# A minibinder against NAD(P)H-hydrate epimerase

The binder covers a mixed surface of NAD(P)H-hydrate epimerase from Nitrososphaerota. This surface includes a helix near the N-terminus, a stretch rich in charged residues, and a loop carrying threonines and an arginine. All structures and binding effects here are predicted by computation, not measured in a laboratory.

Target sequence: MDISVKQMYNIEENGHAMGFLKKFMMENAGAAAARLLDERLEGAPRVLAFAGMGNNGGDALVAARHLAGRGADVTVVLLGNPDGIRTEEARWNWSILEKMPSIKLVSGGSFDASVSPDAIIDGILGTGITGEIREPYLSAIKFINGIQCTKMAIDAPSGLDPQTGEAADPCVKVDFTVTFHRMKEGIPKRKDLTGDVTVQKIGIPPEAEKGVL

Starting binder, 66 residues: RKEEILEFLDELNEYIKEHPDEFSDEFINEFLDFYDEFKGYESDSESSMQDAIYFINYFFRNYRKR

The predicted pose of the binder on its target:
């Protein structure tokens, strides 16, 4: 059953209140994203992960850590100041990356546009497309669309409204998308942007859905 | 709570519109992104309100001036 963005938000909050914290959801989400991307790559791939300032970015930070552990050459581009990461769980995952010389970290919203990665992770915006897309997100989206490589979106391509299926200009276009827990109502409408979609369970207890579905 | 925080953010948004030169483009973008996100919250969960309070403190520490 496809769910609304509001239902997904409430299910996550219920799980968190039960003690299955959003940080654990994030770990499961990022691990699954890393596995699914790694299955499409060979050798020691060069991966460029774009992380926005919310929990979509947090999922990308976890995915980057897992890919590094699988032997990938990973660069993380955080699209803002690390102190401004919106959630405790995402800031916690960033702090782990800061202790890892095996991962290259770039923050503050600028990045080297001359790179040629084997794969890109779009972790910029996953839900909550309710306004304009602004810098530094805008430049990152345009870069992703202008480069040829394997592309994965976390939760939804950045610029796609997962509730309605309406797309901003610009919107990321990827080869595949991993969305978590349940399909969102707008995502199936835009295969032209999402590519192949996998719905990945992340350990949220069914009790967290009580009174929501 | 959410209503009080939203009221503060509404006032800050109006102030920024009237005084755009007092803020960097980076600050305006970070504020507007958070403001758009916060308006989309559907509940007053403790987790969501703690995140909002963190951002407000971050704002006053780092971006109140250019």
């Amino acid at each position: 059953m496809d769910i609304s963005v509001k239902q997904m938000y409430n299910i996550e909050e219920n799980g968190h209140a039960m003690g299955f914290l959003k940080k654990f959801m994030m770990e499961n989400a990022g691990a699954a994203a890393a596995r699914l991307l790694d299955e499409r790559l060979e050798g020691a791939p060069r991966v460029l992960a774009f992380a926005g300032m919310g929990n979509n970015g947090g999922d990308a930070l976890v995915a980057a850590r897992h890919l590094a552990g699988r032997g990938a050459d990973v660069t993380v581009v955080l699209l803002g100041n690390p102190d401004g990461i919106r959630t405790e769980e995402a800031r916690w995952n960033w702090s782990i990356l800061e202790k890892m010389p095996s991962i290259k970290l770039v923050s503050g919203g600028s990045f080297d546009a001359s790179v040629s990665p084997d794969a890109i992770i779009d972790g910029i915006l996953g839900t909550g497309i309710t306004g304009e897309i602004r810098e530094p997100y805008l430049s990152a989206i345009k870069f992703i669309n202008g480069i040829q490589c394997t592309k994965m979106a976390i939760d939804a391509p950045s610029g796609l409204d997962p509730q309605t299926g309406e797309a901003a200009d610009p919107c990321v276009k990827v080869d595949f998308t991993v969305t978590f827990h349940r399909m969102k109502e707008g995502i199936p409408k835009r295969k032209d942007l999402t590519g192949d979609v996998t719905v990945q369970k992340i350990g949220i207890p069914p009790e967290a859905e009580k009174g929501v579905l | 709570r959410k209503e009080e925080i939203l009221e503060f953010l509404d006032e800050l948004n109006e102030y920024i519109k009237e005084h755009p030169d007092e803020f960097s483009d980076e600050f305006i973008n970070e504020f507007l992104d958070f403001y758009d996100e916060f308006k989309g919250y559907e509940s007053d969960s403790e987790s969501s309100m703690q995140d909002a309070i963190y951002f407000i403190n971050y704002f006053f520490r780092n971006y109140r001036k250019r």

Each step makes replacements in the parent, the best binder so far, and is compared with it. The starting design remains the parent until a variant is carried forward.

## Step 1: D36K + Y54H

Binder Asp36 forms a salt bridge with target Arg134 and a backbone hydrogen bond to target Thr130. Binder Tyr54 packs on target Arg91 and hydrogen-bonds to the backbone of target Asp83. Under D36K + Y54H, the predicted interface becomes much weaker.

Lys36 only grazes the target's 128–130 loop, and binder Asp33 switches from target Arg134 to Arg86. His54 keeps the tyrosine's contacts and adds a hydrogen bond to Arg91. A positive charge near Arg134 is plausibly unfavorable, though His54 may share the cost.

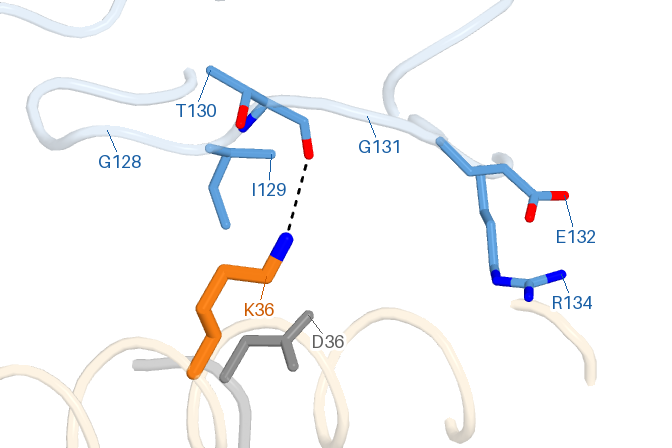
D36K, with the old side chain in gray, the new one in orange, and target residues including Thr130 and Arg134 in blue. Each close-up shows one of several predicted models, with close polar atoms joined by dashes; the text goes by what most predictions agree on, which may be fewer bonds.

## Step 2: N29T + Y54H

Binder Asn29 lies against target Arg134 and hydrogen-bonds to the backbone of target Glu135, while Tyr54 meets target Asp83 and Arg91. When N29T + Y54H is introduced, the modelled complex is weaker.

Thr29 keeps the backbone bond and rests on target Tyr137, and His54 again bonds to Arg91. Target Arg134 leaves binder Leu32, Asp33 and Asp36 for Asp25 and Ile28. Both declines so far include His54, suggesting that its extra bond does not make up for the smaller ring.

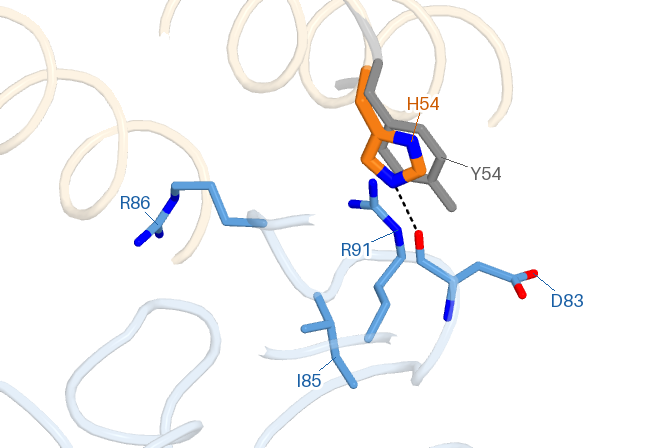
Y54H beside target Asp83, Arg86 and Arg91.

## Step 3: E42L + S45L

In the binder's loop, Glu42 lies against target Lys6, and Ser45 hydrogen-bonds to target Glu13. The predicted affinity with E42L + S45L shows a steep decline from the parent.

The variant cannot be placed reliably on the target. Leucines offer neither charge nor side-chain hydrogen bonds, so they probably suit this charged patch poorly.

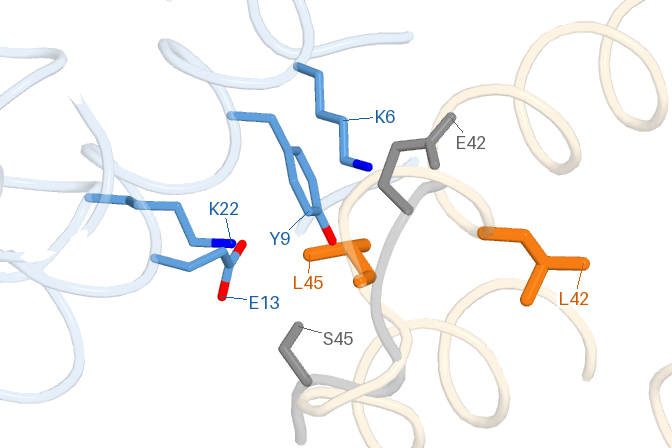
E42L + S45L laid onto the parent's pose, near target Lys6 and Glu13.

## Step 4: G40L + Y41R

Binder Gly40, at the end of helix 2, has no consistent contact, and neighboring Tyr41 just brushes target Tyr9. When G40L + Y41R is introduced into the parent, predicted binding is essentially unchanged, and the parent stays.

Arg41 packs on Tyr9, while Leu40 only skims target Lys6, Tyr9 and Gly128. The binder shifts and its Ser48 loses a hydrogen bond to Tyr9, so gains and losses may cancel.

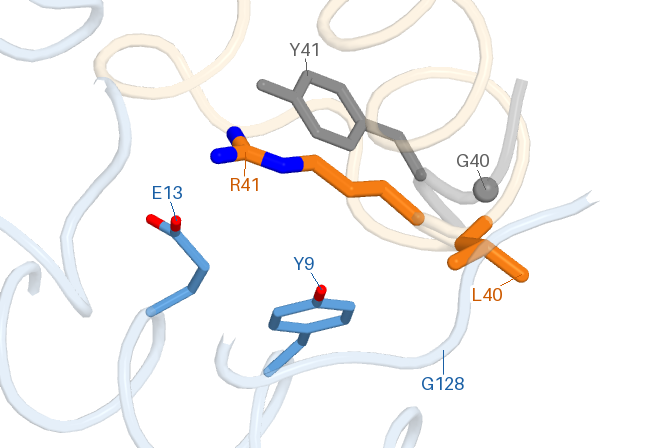
G40L + Y41R near target Tyr9, Glu13 and Gly128.

## Step 5: L32Q + Y54M

Binder Leu32 packs on target Arg134, and Tyr54 sits against target Asp83 and Arg91. The L32Q + Y54M variant is predicted to engage the target far less strongly than the parent does.

No dependable binding arrangement emerges. Glutamine makes a hydrophobic contact polar, and methionine lacks tyrosine's ring and hydroxyl. Either could be responsible.

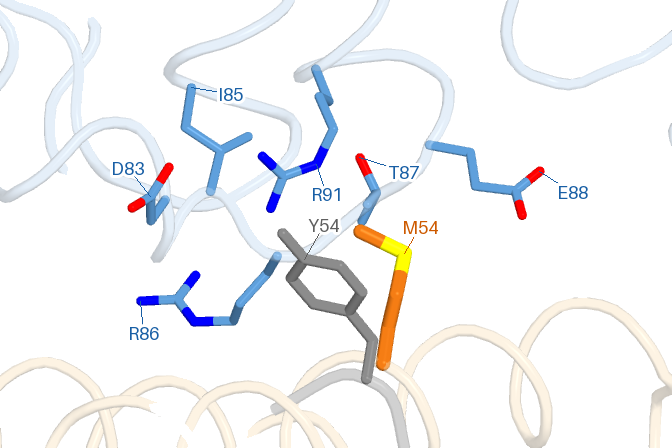
Y54M with target Asp83, Arg86 and Arg91.

## Step 6: S43L + S48K

Binder Ser43 lightly touches target Tyr9, and Ser48 hydrogen-bonds to it. Under S43L + S48K, the computed interface is about as strong as before, and the parent stays.

Leu43 makes only glancing contacts. Lys48 packs on Tyr9 but approaches target Lys22, so repulsion may offset the added packing.

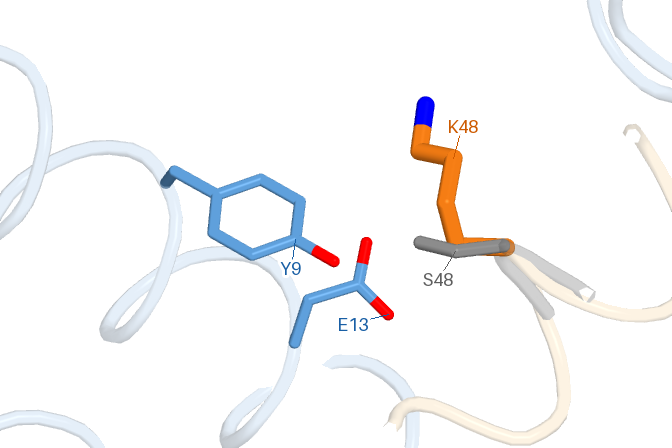
S48K near target Tyr9 and Glu13.

## Step 7: D33E + Y58F

Binder Asp33 pairs with target Arg134, and Tyr58 rests on target Asp83 and Gly84. When D33E + Y58F is introduced, the predicted complex is much weaker.

Glu33 bridges to target Arg86 instead, and Phe58 keeps the tyrosine's packing. The binder moves, gaining contacts with target Met53, Pro136 and Tyr137, while its Leu32 and Asp36 lose Arg134. The longer acid may favor a poorer placement, but the missing hydroxyl could also matter.

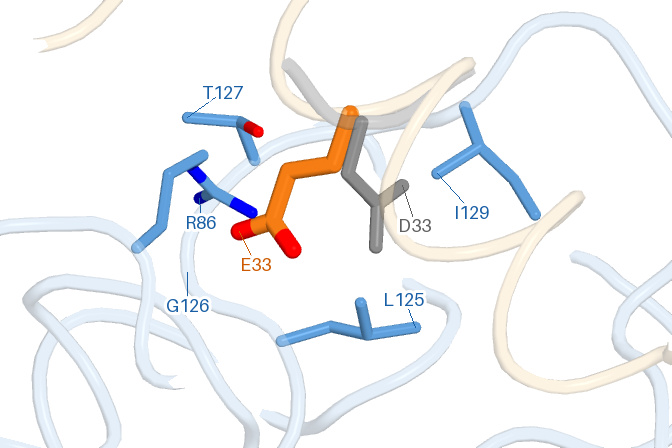
D33E near target Arg86 and Ile129, with the old binder laid onto the new pose.

## Step 8: E37A + E42D

Binder Glu37 forms a salt bridge with target Arg86, and Glu42 reaches target Lys6. The predicted affinity with E37A + E42D falls below the parent's.

Neither new residue holds a contact. Alanine has no charge, and aspartate is probably too short, suggesting that these basic partners need acids with reach.

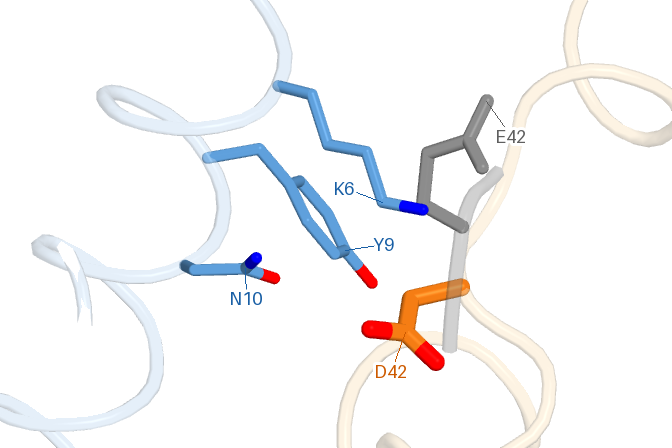
E42D near target Lys6, Tyr9 and Asn10.

## Step 9: D51H + Y58T

On binder helix 3, Asp51 packs on target Thr87, and Tyr58 covers target Asp83 and Gly84. When D51H + Y58T is introduced into the parent, predicted binding is greatly weakened.

The binder's placement becomes uncertain. Histidine may crowd Thr87, or threonine may be too small to cover the surface that a glycine leaves open.

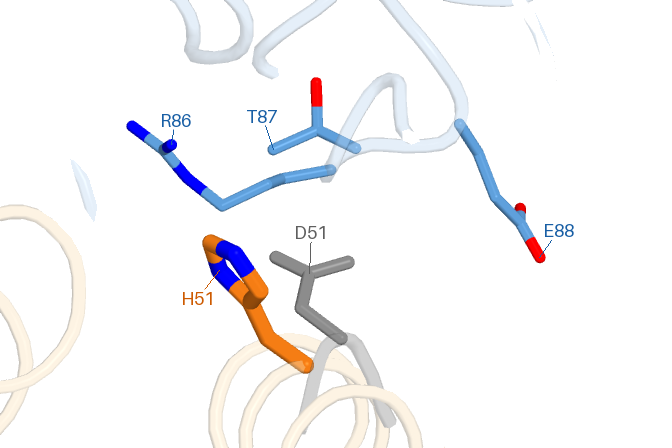
D51H with target Arg86, Thr87 and Glu88.

## Step 10: L32I + Y58E

Binder Leu32 contacts target Arg134, and Tyr58 contacts target Asp83 and Gly84. The L32I + Y58E variant is expected to engage the target much less strongly than the parent does.

Again, no reliable complex emerges. Glutamate would put a negative charge beside Asp83, and isoleucine's branching may fit the helix less well.

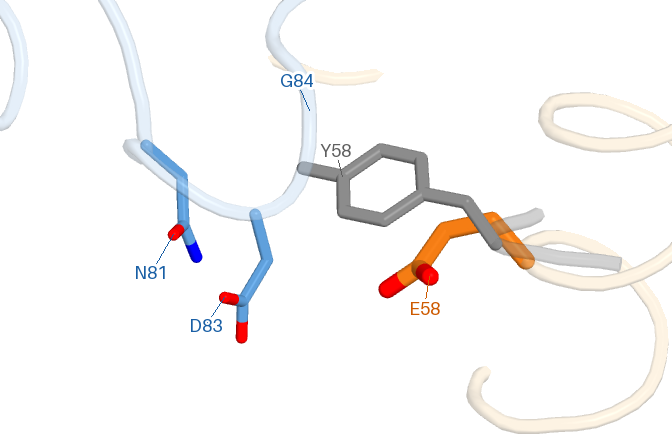
Y58E laid onto the parent's pose, near target Asn81, Asp83 and Gly84.

## Step 11: N29H + S43L

Binder Asn29 touches target Arg134 and bonds to the backbone of target Glu135, while Ser43 grazes target Tyr9. Under N29H + S43L, the modelled interface becomes far weaker.

Leu43 packs on Tyr9, but His29 loses the backbone bond and hardly reaches either partner. Because S43L was tolerated in step 6, histidine is the likelier cause.

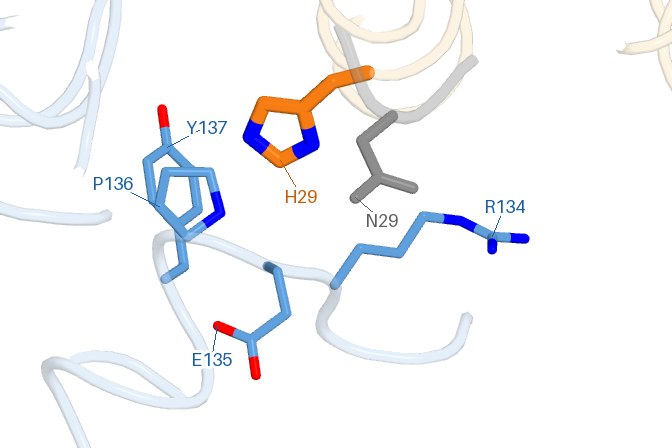
N29H beside target Arg134, Glu135 and Tyr137.

## Step 12: P20E + S48H

Binder Pro20, in a loop, makes no lasting contact, and Ser48 hydrogen-bonds to target Tyr9. When P20E + S48H is introduced, the predicted complex is tighter, and this variant becomes the parent.

Glu20 forms a salt bridge with target Arg134, which also pairs with binder Asp25 and leaves Leu32, Asp33 and Asp36. His48 packs on and hydrogen-bonds to target Glu13. Both replacements give charged target residues a complementary partner, so either may contribute.

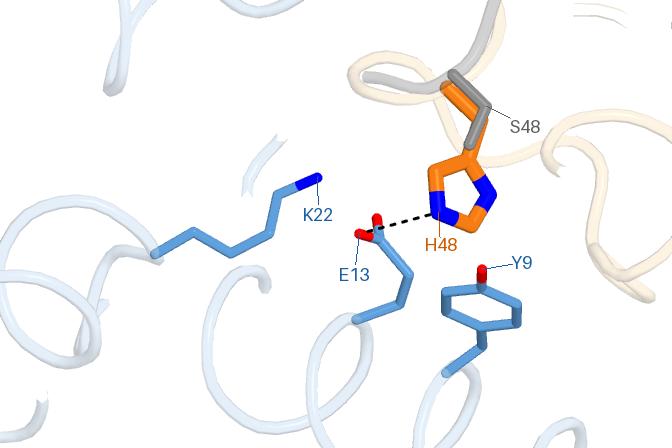
S48H near target Tyr9, Glu13 and Lys22.

## Step 13: F27Q + N29T

Binder Phe27 has no regular target contact, and Asn29 now packs on target Arg134, Glu135 and Tyr137. The predicted affinity with F27Q + N29T improves on the parent's, and both replacements are kept.

Thr29 bonds to the Glu135 backbone and packs on target Pro136 and Tyr137, plausibly using its hydroxyl and methyl respectively. Gln27 stays off the target, so contacts reveal no role for it. N29T accompanied a decline in step 2, but with a different companion and parent.

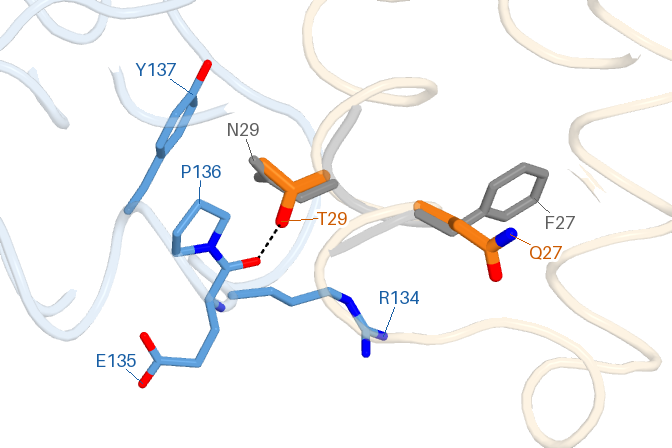
F27Q + N29T, with target Glu135, Pro136 and Tyr137.

## Step 14: G40L + Y41R

In this parent, binder Gly40 skims target Lys6 and Tyr9, and Tyr41 packs on Tyr9. When G40L + Y41R is introduced, predicted binding is improved, and the pair is carried forward.

Leu40 packs on target Lys6, Tyr9 and Thr127. Arg41 lies on Tyr9 and forms a salt bridge with target Glu13, despite nearby target Lys22. Binder His48 loses Glu13, while binder Leu32 gains target Ile129. The same pair was neutral in step 4, so the intervening replacements probably position it better.

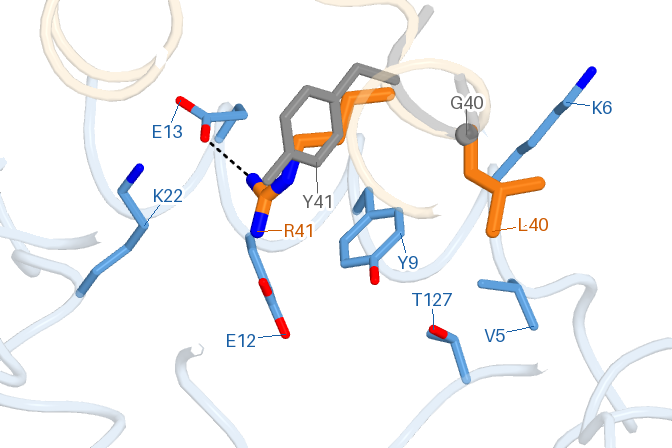
G40L + Y41R among target Lys6, Tyr9, Glu13, Lys22 and Thr127.

## Step 15: F34Y + D51S

Binder Phe34 packs on target Arg86, and Asp51 packs on target Thr87, close to the like charge of target Glu89. The F34Y + D51S variant is predicted to engage the target far less strongly than the parent does, and is dropped.

Tyr34 retains the Arg86 contact, but Ser51 scarcely reaches the target. Binder Glu37 and Ser43 lose packing on target Tyr9 and Glu13, respectively. Lost contact may outweigh any relief of repulsion, although the added hydroxyl at position 34 could also hurt.

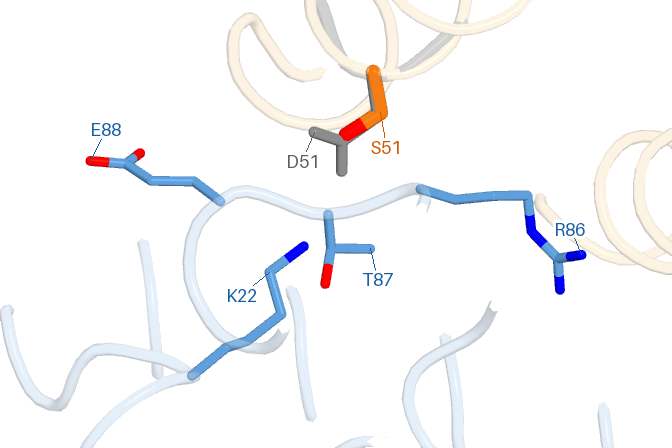
D51S near target Arg86, Thr87 and Glu88.

## The resulting design

The best design comes from step 14 and carries P20E + F27Q + N29T + G40L + Y41R + S48H. It is predicted to bind far better than the start, with a confidently modelled interface.

Final binder: RKEEILEFLDELNEYIKEHEDEFSDEQITEFLDFYDEFKLRESDSESHMQDAIYFINYFFRNYRKR

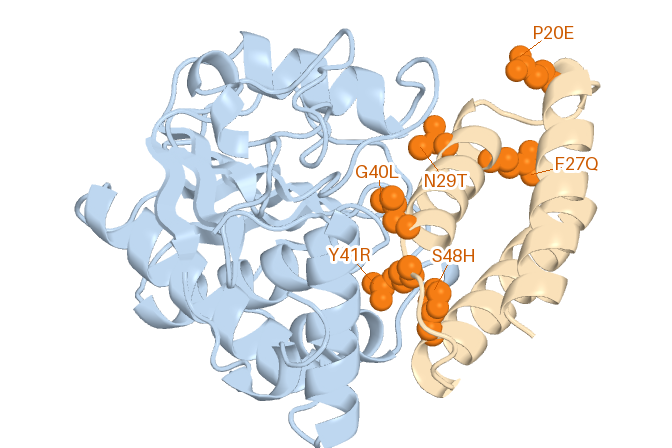
The whole final complex, with the target in pale blue, the binder in pale orange, and side chains that differ from the start as orange spheres.

## What this target wants

The predictions favor acids facing the target's arginines: binder Glu20 and Asp25 at Arg134, and Asp33 and Glu37 at Arg86. They also favor small, polar Thr29 against the target's 135–137 segment, and Asp36 hydrogen-bonding to target Thr130.

At the target's N-terminal helix, the favored combination is hydrophobic Leu40 on Tyr9, basic Arg41 at Glu13, long acidic Glu42 at Lys6, and polar Ser45 at Glu13. Elsewhere, the best model keeps binder Leu32 on target Ile129, Phe34 on Arg86, Asp51 on Thr87, and Tyr54 and Tyr58 around Asp83.

The predictions argue against lysine at binder position 36, histidine at 29, leucines at both 42 and 45, and replacing Leu32, Asp51, Tyr54 or Tyr58. Every replacement was tried in a pair, so these individual preferences remain inferences and may depend on the parent.